An antibody Fv against a Nocardia phosphopantetheine-binding protein

The surface our antibody covers is a helical patch of leucines and valines, edged by polar residues and an arginine, with a stretch of accessible backbone alongside. It belongs to a phosphopantetheine-binding protein from an unclassified Nocardia.

Here is the target: MTATTTKVASYITSSFARDLVGTELPGDADLHAMGIVNSLGLVRLVSWVGQEFDIPVAELDFTPDQFHTVDRIVEFIRIHTDRRP

And here is our starting Fv: VH: DVQLQESGPSLVKPSQTLSLTCSVTGDSVLSSMYSWIRKFPGNRLEYMGYVYGKSFPEYNPSLKSRISITRDTSKNQYYLDLNSVTTEDTATYYCANDFTGYWGQGTLVTVSA VL: DIVLTQSPATLSVTPGNSVSLSCRASQSVDDDLHWYQQKSHESPRLLIKAASTRESGIPSRFSGSGSGTDFTLSINSVETEDFGMYFCQQLYTSPVTFGGGTKLEIK

Backbone model:
Amino acid sequence: MTATTTKVASYITSSFARDLVGTELPGDADLHAMGIVNSLGLVRLVSWVGQEFDIPVAELDFTPDQFHTVDRIVEFIRIHTDRRP
Amino acid sequence: DVQLQESGPSLVKPSQTLSLTCSVTGDSVLSSMYSWIRKFPGNRLEYMGYVYGKSFPEYNPSLKSRISITRDTSKNQYYLDLNSVTTEDTATYYCANDFTGYWGQGTLVTVSA
Amino acid sequence: DIVLTQSPATLSVTPGNSVSLSCRASQSVDDDLHWYQQKSHESPRLLIKAASTRESGIPSRFSGSGSGTDFTLSINSVETEDFGMYFCQQLYTSPVTFGGGTKLEIK
């Protein structure tokens, strides 16, 4: 598990699923289907990713499903931080 | 630091479109969840809707067919358009940053013939 | 829609006494419940975010507690500047909703 994966998973459990704090959240668990992240929660999660990883998320086009799992969020982060000047 | 200022007409006739502007200083209009909220006579607050970046506008279902919230990043402003107003739309209108909890000073809009 | 019911509607208090204001949600909002103060002719001012986190610059006599459906704003030793309206807001799910407010007035 990468440092990025750990950071994202910890934010999600502490912010949206405090009953899961201290348990490993599988990277392929669908956060929307599990009811962990709703529509306002998704806005907060996207905003946090933008701030924490210095990604201009408000300027990007993306789909909600890119943030439905920890694995997809980490891939989003990798793509947009590997392209920074 | 962050400041919001509402502007627009104080009097609108029934059936017209109410159009308001929020000017944002000290922060980018793209960087947060920016909303319109109104306060009716009698102190009832109604959250009208918000924009966040390119991917997230959302409107209160009670206003869904009449409301539009748009932004102009070059002017660092965002806008409320409320179509087909009636006297029931008379309220003080606020713009707000939902992440920080900062609101503008509000502008009273009266809908009257 | 999540209905936030604030009680009492009006609360009369002598300065120096302490009060508690209630906000009850029709379903759980976890801790995504926020308290605002609005004085006459002013815009609302955020006091407490996330049920219990006091905003910077808010006096320590204000405190918030609760989670899920039952929330309380406490004001210890009310001062004359505290009179006005108090609103709760849930930002847990759309549409965002507010309580009907509690008016805090001098006894």
């Amino acid at each position: 598990m990468t440092a990025t994966t750990t950071k994202v998973a910890s934010y999600i459990t502490s912010s949206f699923a405090r009953d899961l704090v201290g348990t490993e959240l599988p990277g392929d668990a669908d956060l929307h289907a599990m009811g962990i992240v709703n529509s306002l929660g998704l806005v907060r999660l996207v905003s946090w990713v933008g701030q924490e990883f210095d990604i201009p998320v408000a300027e990007l086009d993306f789909t909600p499903d890119q943030f439905h799992t920890v694995d997809r969020i980490v891939e989003f982060i990798r793509i947009h931080t590997d392209r920074r000047p | 630091d962050v400041q919001l200022q509402e502007s627009g007409p104080s009097l609108v006739k029934p059936s017209q479109t109410l159009s308001l502007t929020c000017s944002v200083t000290g922060d980018s209009v793209l960087s947060s969840m920016y909303s319109w909220i109104r306060k009716f006579p009698g102190n009832r607050l109604e959250y009208m809707g918000y924009v966040y970046g390119k991917s997230f506008p959302e409107y209160n279902p009670s206003l869904k067919s009449r409301i539009s919230i748009t932004r102009d990043t070059s002017k660092n402003q965002y806008y409320l358009d409320l179509n087909s107003v009636t006297t029931e739309d008379t309220a003080t209108y606020y713009c707000a940053n939902d992440f920080t909890g900062y609101w503008g000073q509000g502008t009273l809009v009266t809908v009257s013939a | 829609d999540i209905v936030l019911t604030q009680s009492p509607a009006t609360l009369s208090v002598t300065p120096g006494n302490s009060v508690s204001l209630s906000c009850r949600a029709s379903q759980s909002v976890d801790d995504d419940l926020h308290w605002y103060q609005q004085k006459s002719h002013e815009s609302p001012r955020l006091l407490i975010k996330a049920a219990s986190t006091r905003e910077s610059g808010i006096p320590s006599r204000f405190s918030g507690s609760g989670s899920g459906t039952d929330f309380t704003l406490s004001i210890n030793s009310v001062e004359t500047e505290d009179f006005g309206m108090y609103f709760c807001q849930q930002l847990y799910t759309s549409p965002v909703t507010f309580g009907g407010g509690t008016k805090l007035e001098i006894k």

Every structure and binding effect here comes from computation, not measurement. Antibody residues carry H: or L: for the heavy or light chain and are numbered sequentially along each, while target residues have no prefix.

At the outset, CDR-H2 lies across the hydrophobic patch and hydrogen-bonds to the backbone of Ala58 and Glu59, while the light chain forms salt bridges with Arg18 and Arg44. Each variant is compared with the parent sequence, the best design so far, and its mutations are kept only if it improves on that parent.

1. Isoleucine in place of H:Phe56 seems to leave predicted affinity about where it is. The phenylalanine, in CDR-H2, rests against Leu42, Val43, Val46 and Phe62, whereas isoleucine keeps only Phe62. The contacts don't explain why that loss is tolerated. The parent sequence stays.

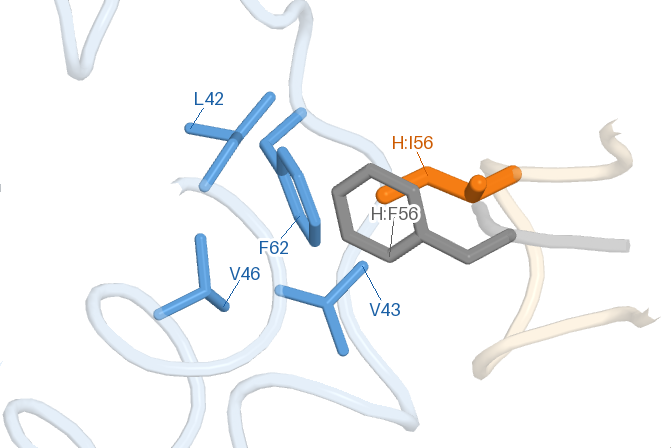
Isoleucine (orange) in place of H:Phe56 (gray), with target residues Leu42, Val43, Val46 and Phe62 in blue. Here and below, any dashes link polar atoms that lie close in one sampled model; the discussion ignores those that don't recur across predictions.

2. With arginine in place of L:Thr93, predicted affinity declines from the parent sequence. This CDR-L3 threonine only grazes Asn38 and Leu40. The variant cannot be placed reliably on the target, so we can only suspect that a long, positive side chain suits this edge poorly.

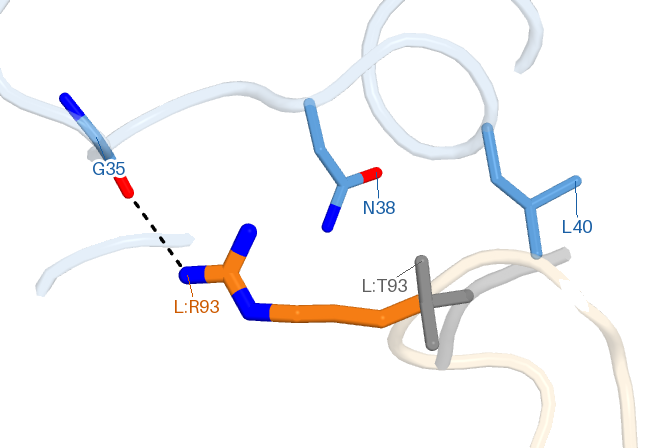
Arginine in place of L:Thr93, with Gly35, Asn38 and Leu40.

3. Next comes leucine in place of H:Tyr52, and the computed verdict is a badly impaired binder. The tyrosine lies against Val43 and Ser47 on the target helix. With leucine no dependable binding mode emerges, which suggests that the broad ring helps seat CDR-H2.

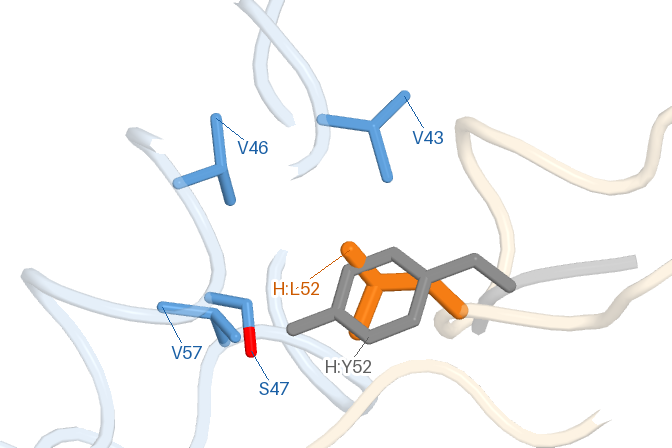
Leucine in place of H:Tyr52, with Val43, Val46, Ser47 and Val57.

4. For histidine in place of H:Lys54, phenylalanine in place of H:Glu58 and glutamate in place of L:Asp32, the prediction is a large loss. In the parent, the lysine hydrogen-bonds to the backbone of Ala58 and Glu59, H:Glu58 brushes Ser39, and the aspartate pairs with Arg44. The variant's placement is uncertain, and we cannot single out a culprit.

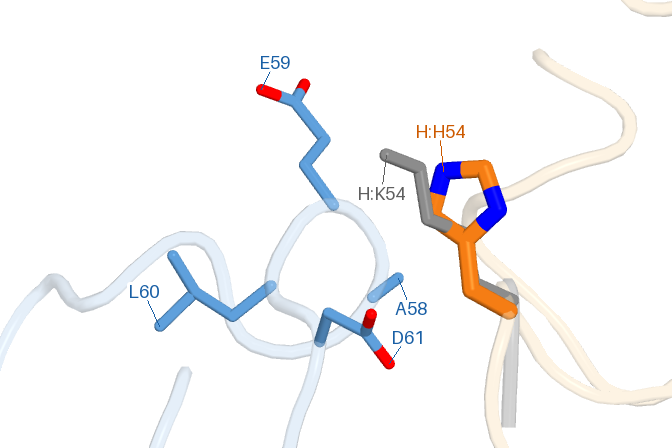
Histidine in place of H:Lys54, with Ala58, Glu59, Leu60 and Asp61.

5. The form with phenylalanine in place of H:Leu30 and tyrosine in place of H:Phe99 is predicted to grip less tightly. The original residues, in CDR-H1 and CDR-H3, meet Glu59 and Ser47 respectively. Both mutations add bulk, but without a trustworthy model of the complex, crowding is only a guess.

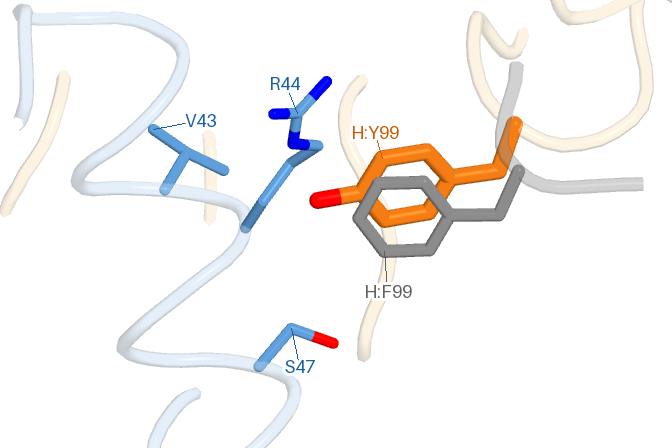
Tyrosine in place of H:Phe99, with Val43, Arg44 and Ser47.

6. Glutamine in place of H:Glu58 is expected to make a weaker binder than the parent sequence. The glutamate hardly reaches Ser39, yet the variant finds no clear position on the target. Since glutamine is nearly the same size, the negative charge may matter, perhaps by making a better hydrogen-bond acceptor.

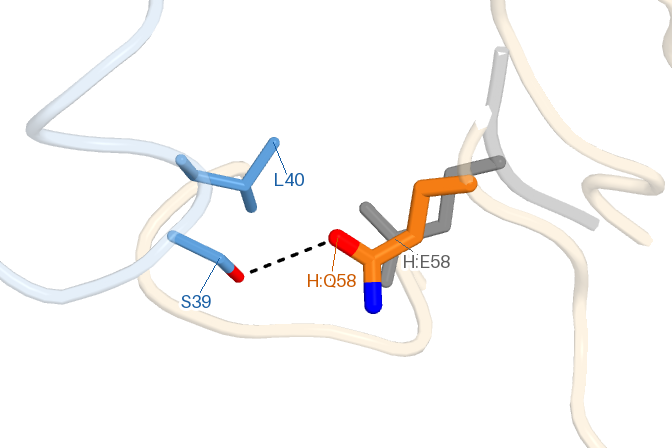
Glutamine in place of H:Glu58, with Ser39 and Leu40.

7. Phenylalanine in place of H:Met33, arginine in place of H:Lys54 and leucine in place of L:Ser94 seem to diminish predicted affinity sharply. The methionine rests on Leu40, the lysine holds the backbone at Ala58 and Glu59, and the serine skims Ser39 and Leu40. Extra bulk around Leu40 could be the trouble, though the new geometry is unreliable and the effects cannot be separated.

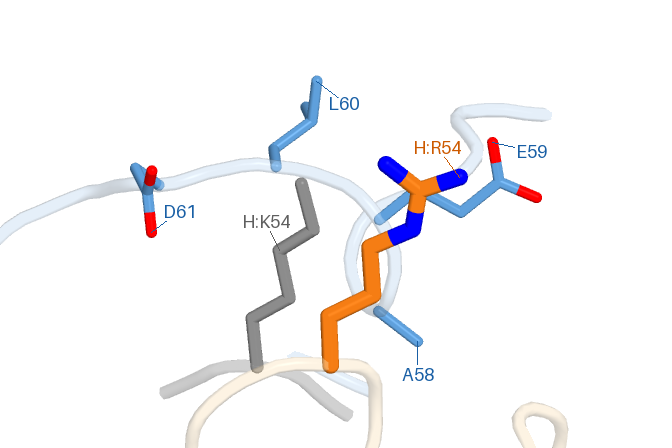
Arginine in place of H:Lys54, overlaid on the parent's pose, with Ala58 through Asp61.

8. With glutamate in place of L:Tyr92, computed affinity falls far below the parent's. The tyrosine hydrogen-bonds to Asn38 through its own backbone, which glutamate could in principle do too. Yet no convincing complex forms, so perhaps the ring supports the shape of CDR-L3, or the charge is unwelcome.

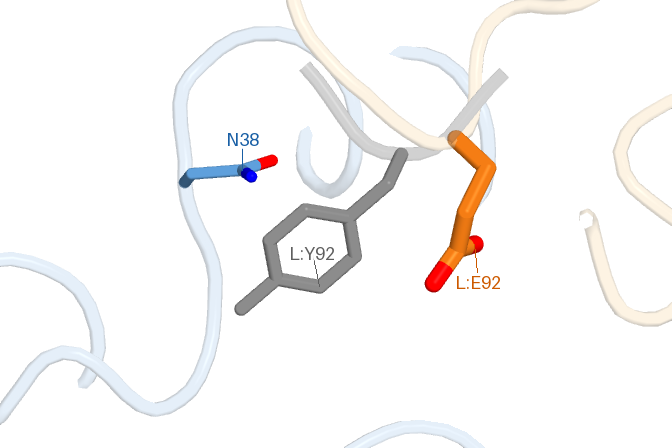
Glutamate in place of L:Tyr92, with Asn38.

9. Now take isoleucine in place of L:Leu91, where the modelled verdict is a severely impaired binder. The leucine's backbone hydrogen-bonds to Arg44, and the variant has no well-defined placement. Isoleucine branches right beside the main chain, which may disturb the loop conformation behind that bond.

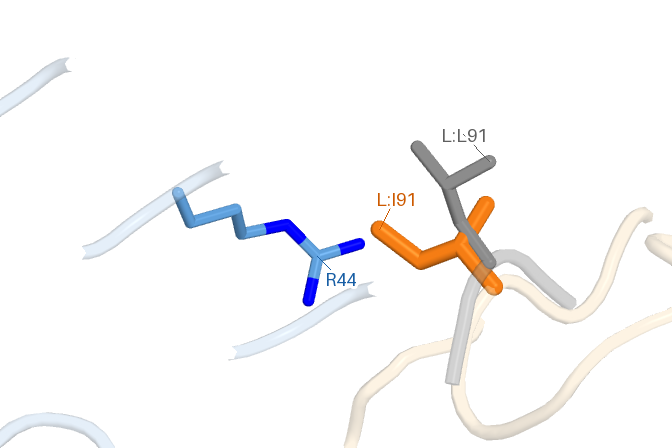
Isoleucine in place of L:Leu91, overlaid on the parent's pose, with Arg44.

10. For arginine in place of H:Lys54, tryptophan in place of H:Phe99 and methionine in place of L:Leu91, the prediction is a large gain. Arginine keeps the bonds to the Ala58 and Glu59 backbone and extends along Leu60 and Asp61, an acidic neighbourhood that should suit it. Tryptophan presents a larger ring to Ser47, while methionine gives up the Arg44 bond and just brushes Leu40. Nearby, H:Tyr52 trades Ser47 for Ala58, and H:Phe56 reaches Pro64. We cannot divide the credit, and all three mutations enter the parent sequence.

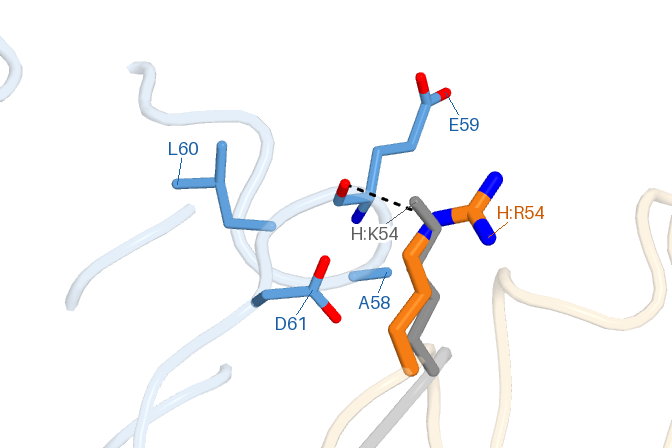
Arginine in place of H:Lys54, with Ala58, Glu59, Leu60 and Asp61.

11. The form with phenylalanine in place of H:Trp99 and alanine in place of L:Val96 is modelled to grip far less tightly. Phenylalanine keeps Ser47 and adds Val43, and alanine, like valine, only skims Leu40. H:Tyr52 gains Val46 as H:Leu30 loses Glu59. These modest shifts hardly explain the drop, though shrinking both side chains may loosen the packing between the loops.

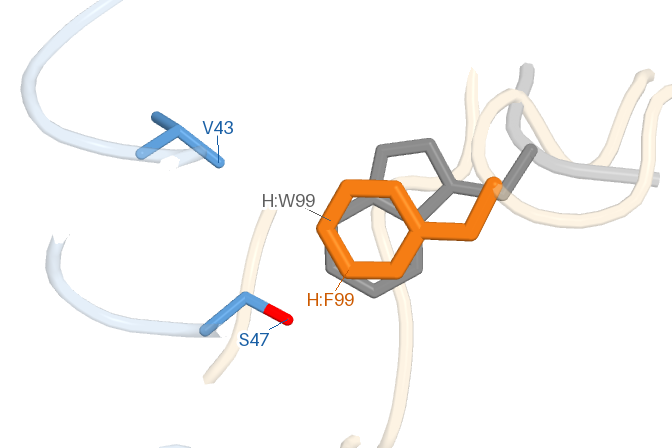
Phenylalanine in place of H:Trp99, with Val43 and Ser47.

12. Leucine in place of H:Phe56 is predicted to make a weaker binder than the parent sequence. It still covers Leu42, Val43, Val46 and Phe62 but misses Pro64, and H:Tyr52 slips from Ala58 back to Ser47. In this version of the loop, the ring's longer reach may be useful.

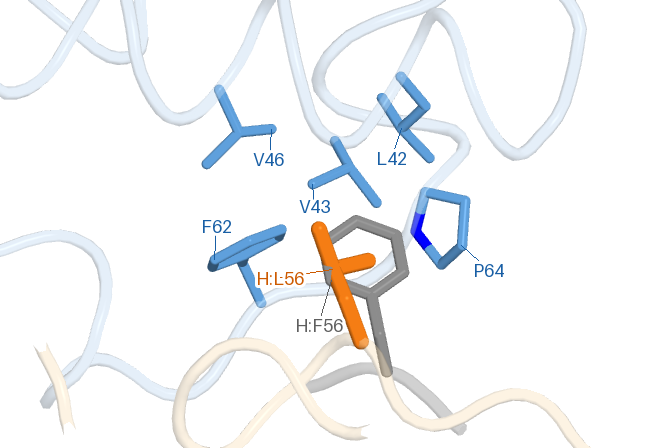
Leucine in place of H:Phe56, with Leu42, Val43, Val46, Phe62 and Pro64.

13. Glycine in place of H:Pro57 and glutamate in place of L:Thr93 seem to enhance predicted affinity. Neither proline nor glycine makes lasting contact with the target. The threonine by now hydrogen-bonds to Asn38, whereas glutamate merely grazes Asn38 and Leu40. H:Tyr52 also loses Ala58, and H:Ser55 releases Phe62, so the contacts don't explain the gain. A more flexible CDR-H2 or the added negative charge might. Both mutations are carried forward.

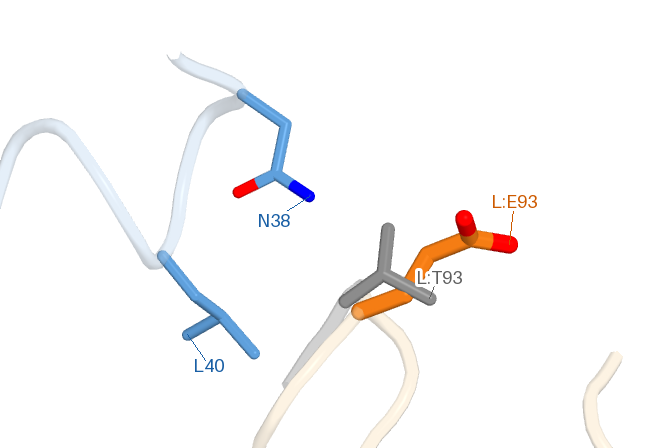
Glutamate in place of L:Thr93, with Asn38 and Leu40.

14. With leucine in place of H:Phe56 in this new parent sequence, computed affinity improves. Here phenylalanine reaches only Leu42 and Val43, while leucine adds Val46 and Phe62. Its neighbour H:Ser55 settles against Phe62 and hydrogen-bonds to the backbone of Leu60 and Phe62. So the same mutation has the opposite effect, plausibly because the adjacent glycine lets the loop sit differently. We keep the leucine.

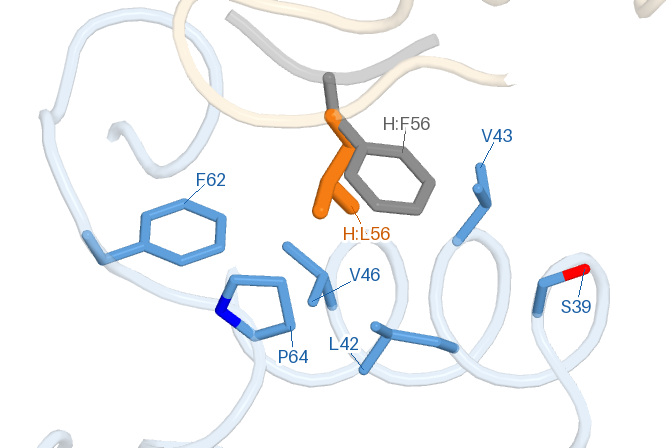
Leucine in place of H:Phe56, with Ser39, Leu42, Val43, Val46, Phe62 and Pro64.

15. We return to leucine in place of H:Tyr52, and the computed verdict is an impaired binder. Leucine retains Val43 and Val46 but exchanges Ser47 for Val57. CDR-H1 picks up contacts with Ser47, Pro56 and Ala58, while H:Arg54 loses its backbone bond to Ala58 and its packing against Glu59. The tyrosine may therefore help keep its own loop aligned.

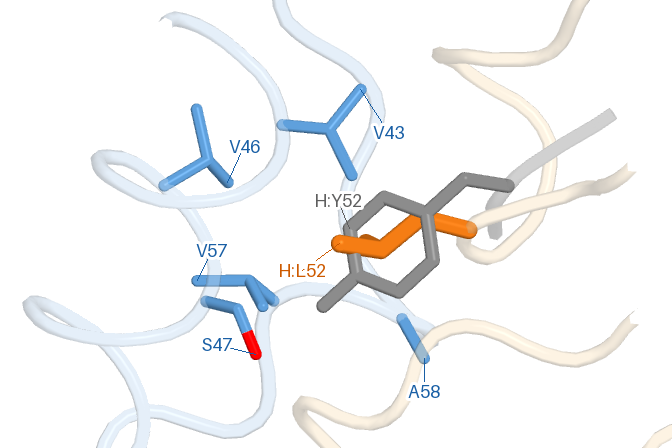
Leucine in place of H:Tyr52, with Val43, Val46, Ser47, Val57 and Ala58.

16. For isoleucine in place of H:Tyr52 and arginine in place of H:Ser55, the prediction is a large loss. This removes both the ring covering Val43, Val46 and Ser47 and the small residue bonded to the Leu60 and Phe62 backbone. No reliable arrangement results, and either mutation could be responsible.

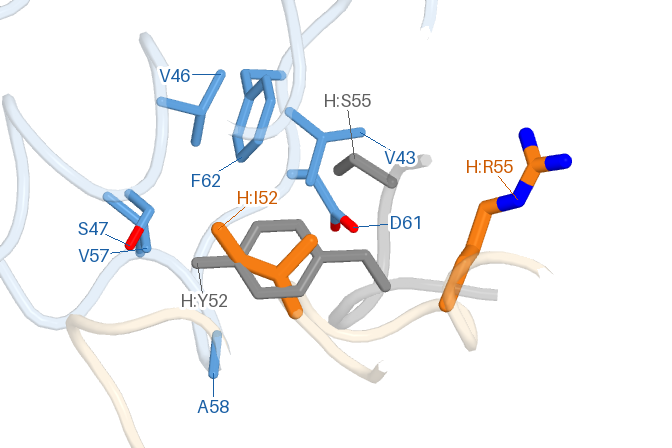
Isoleucine in place of H:Tyr52 and arginine in place of H:Ser55, with target residues including Val43, Ser47 and Phe62.

17. The form with isoleucine in place of H:Leu30, phenylalanine in place of H:Leu56 and leucine in place of L:Glu93 is expected to grip less tightly. Isoleucine meets Ala58 instead of Glu59, phenylalanine misses Val46, and the light-chain position stays peripheral. Hydrogen bonds from H:Arg54 and H:Ser55 to the backbone of Glu59, Leu60 and Phe62 disappear, a likely cost that we cannot pin on one mutation.

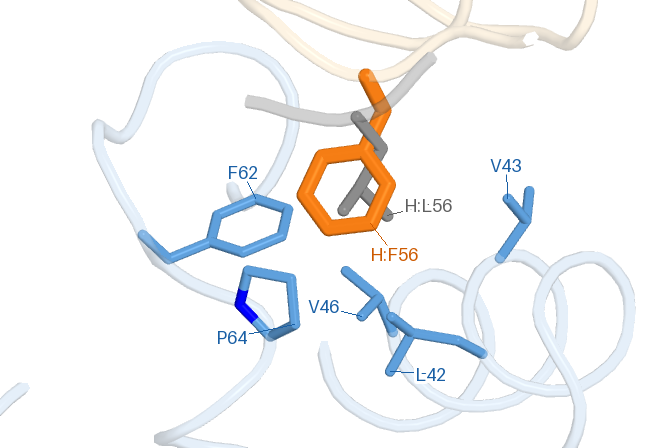
Phenylalanine in place of H:Leu56, with Leu42, Val43, Val46, Phe62 and Pro64.

18. Tyrosine in place of H:Ser55 is predicted to make a weaker binder than the parent sequence. It leans on Asp61, giving up serine's hydrogen bonds to the Leu60 and Phe62 backbone, and H:Leu56 comes away from Val46 and Phe62. Both side chains carry a hydroxyl, but tyrosine's probably sits too far out to do the same job.

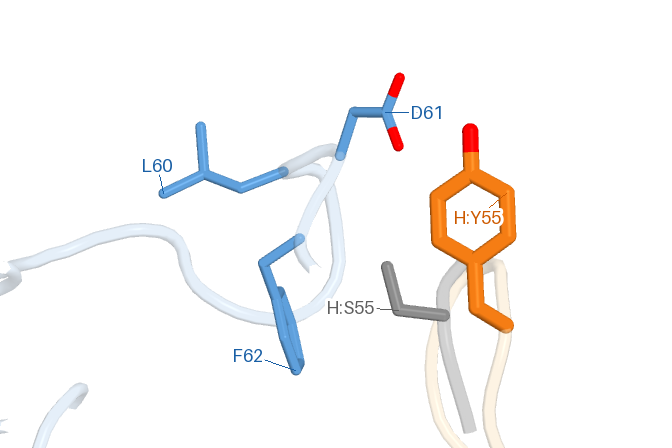
Tyrosine in place of H:Ser55, with Leu60, Asp61 and Phe62.

The best design overall is variant 14, predicted to bind far better than the start, with a confidently modelled interface. It carries H:Arg54, H:Leu56, H:Gly57, H:Trp99, L:Met91 and L:Glu93.

Here is its sequence: VH: DVQLQESGPSLVKPSQTLSLTCSVTGDSVLSSMYSWIRKFPGNRLEYMGYVYGRSLGEYNPSLKSRISITRDTSKNQYYLDLNSVTTEDTATYYCANDWTGYWGQGTLVTVSA VL: DIVLTQSPATLSVTPGNSVSLSCRASQSVDDDLHWYQQKSHESPRLLIKAASTRESGIPSRFSGSGSGTDFTLSINSVETEDFGMYFCQQMYESPVTFGGGTKLEIK

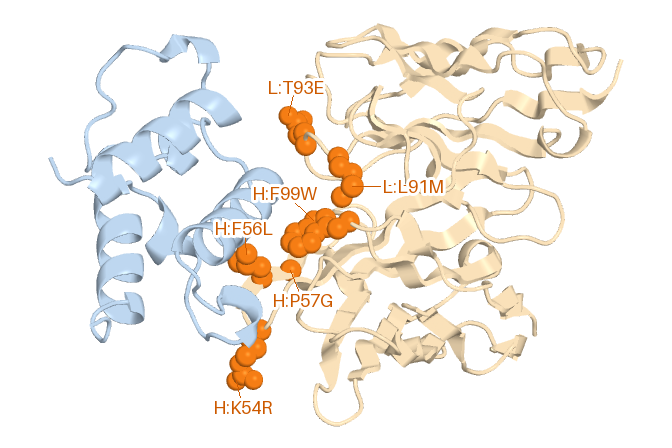
The final complex, with the target pale blue, the binder pale orange and the side chains that differ from the start as orange spheres.

So what does this target want? The predictions favor an interface centred on CDR-H2. That means an aromatic H:Tyr52 over Val43, Val46 and Ser47, a long, positive H:Arg54 along Ala58 to Leu60, and a small H:Ser55 that can hydrogen-bond to the target's backbone. Beside them, a hydrophobic side chain covers Leu42, Val43, Val46 and Phe62, with H:Leu56 preferred over phenylalanine only once H:Gly57 and L:Glu93 are present.

Around that core, they favor the large ring of H:Trp99 on Ser47, though its benefit appears only together with H:Arg54 and L:Met91. They retain acidic side chains at H:Glu58, for Ser39, and at L:Asp32, for Arg44, along with L:Tyr92 beside Asn38. They disfavor aliphatic replacements for H:Tyr52, bulk at H:Ser55, glutamine for H:Glu58 and, in CDR-L3, L:Ile91, L:Glu92 or L:Arg93. More tentatively, they also argue against crowding Leu40.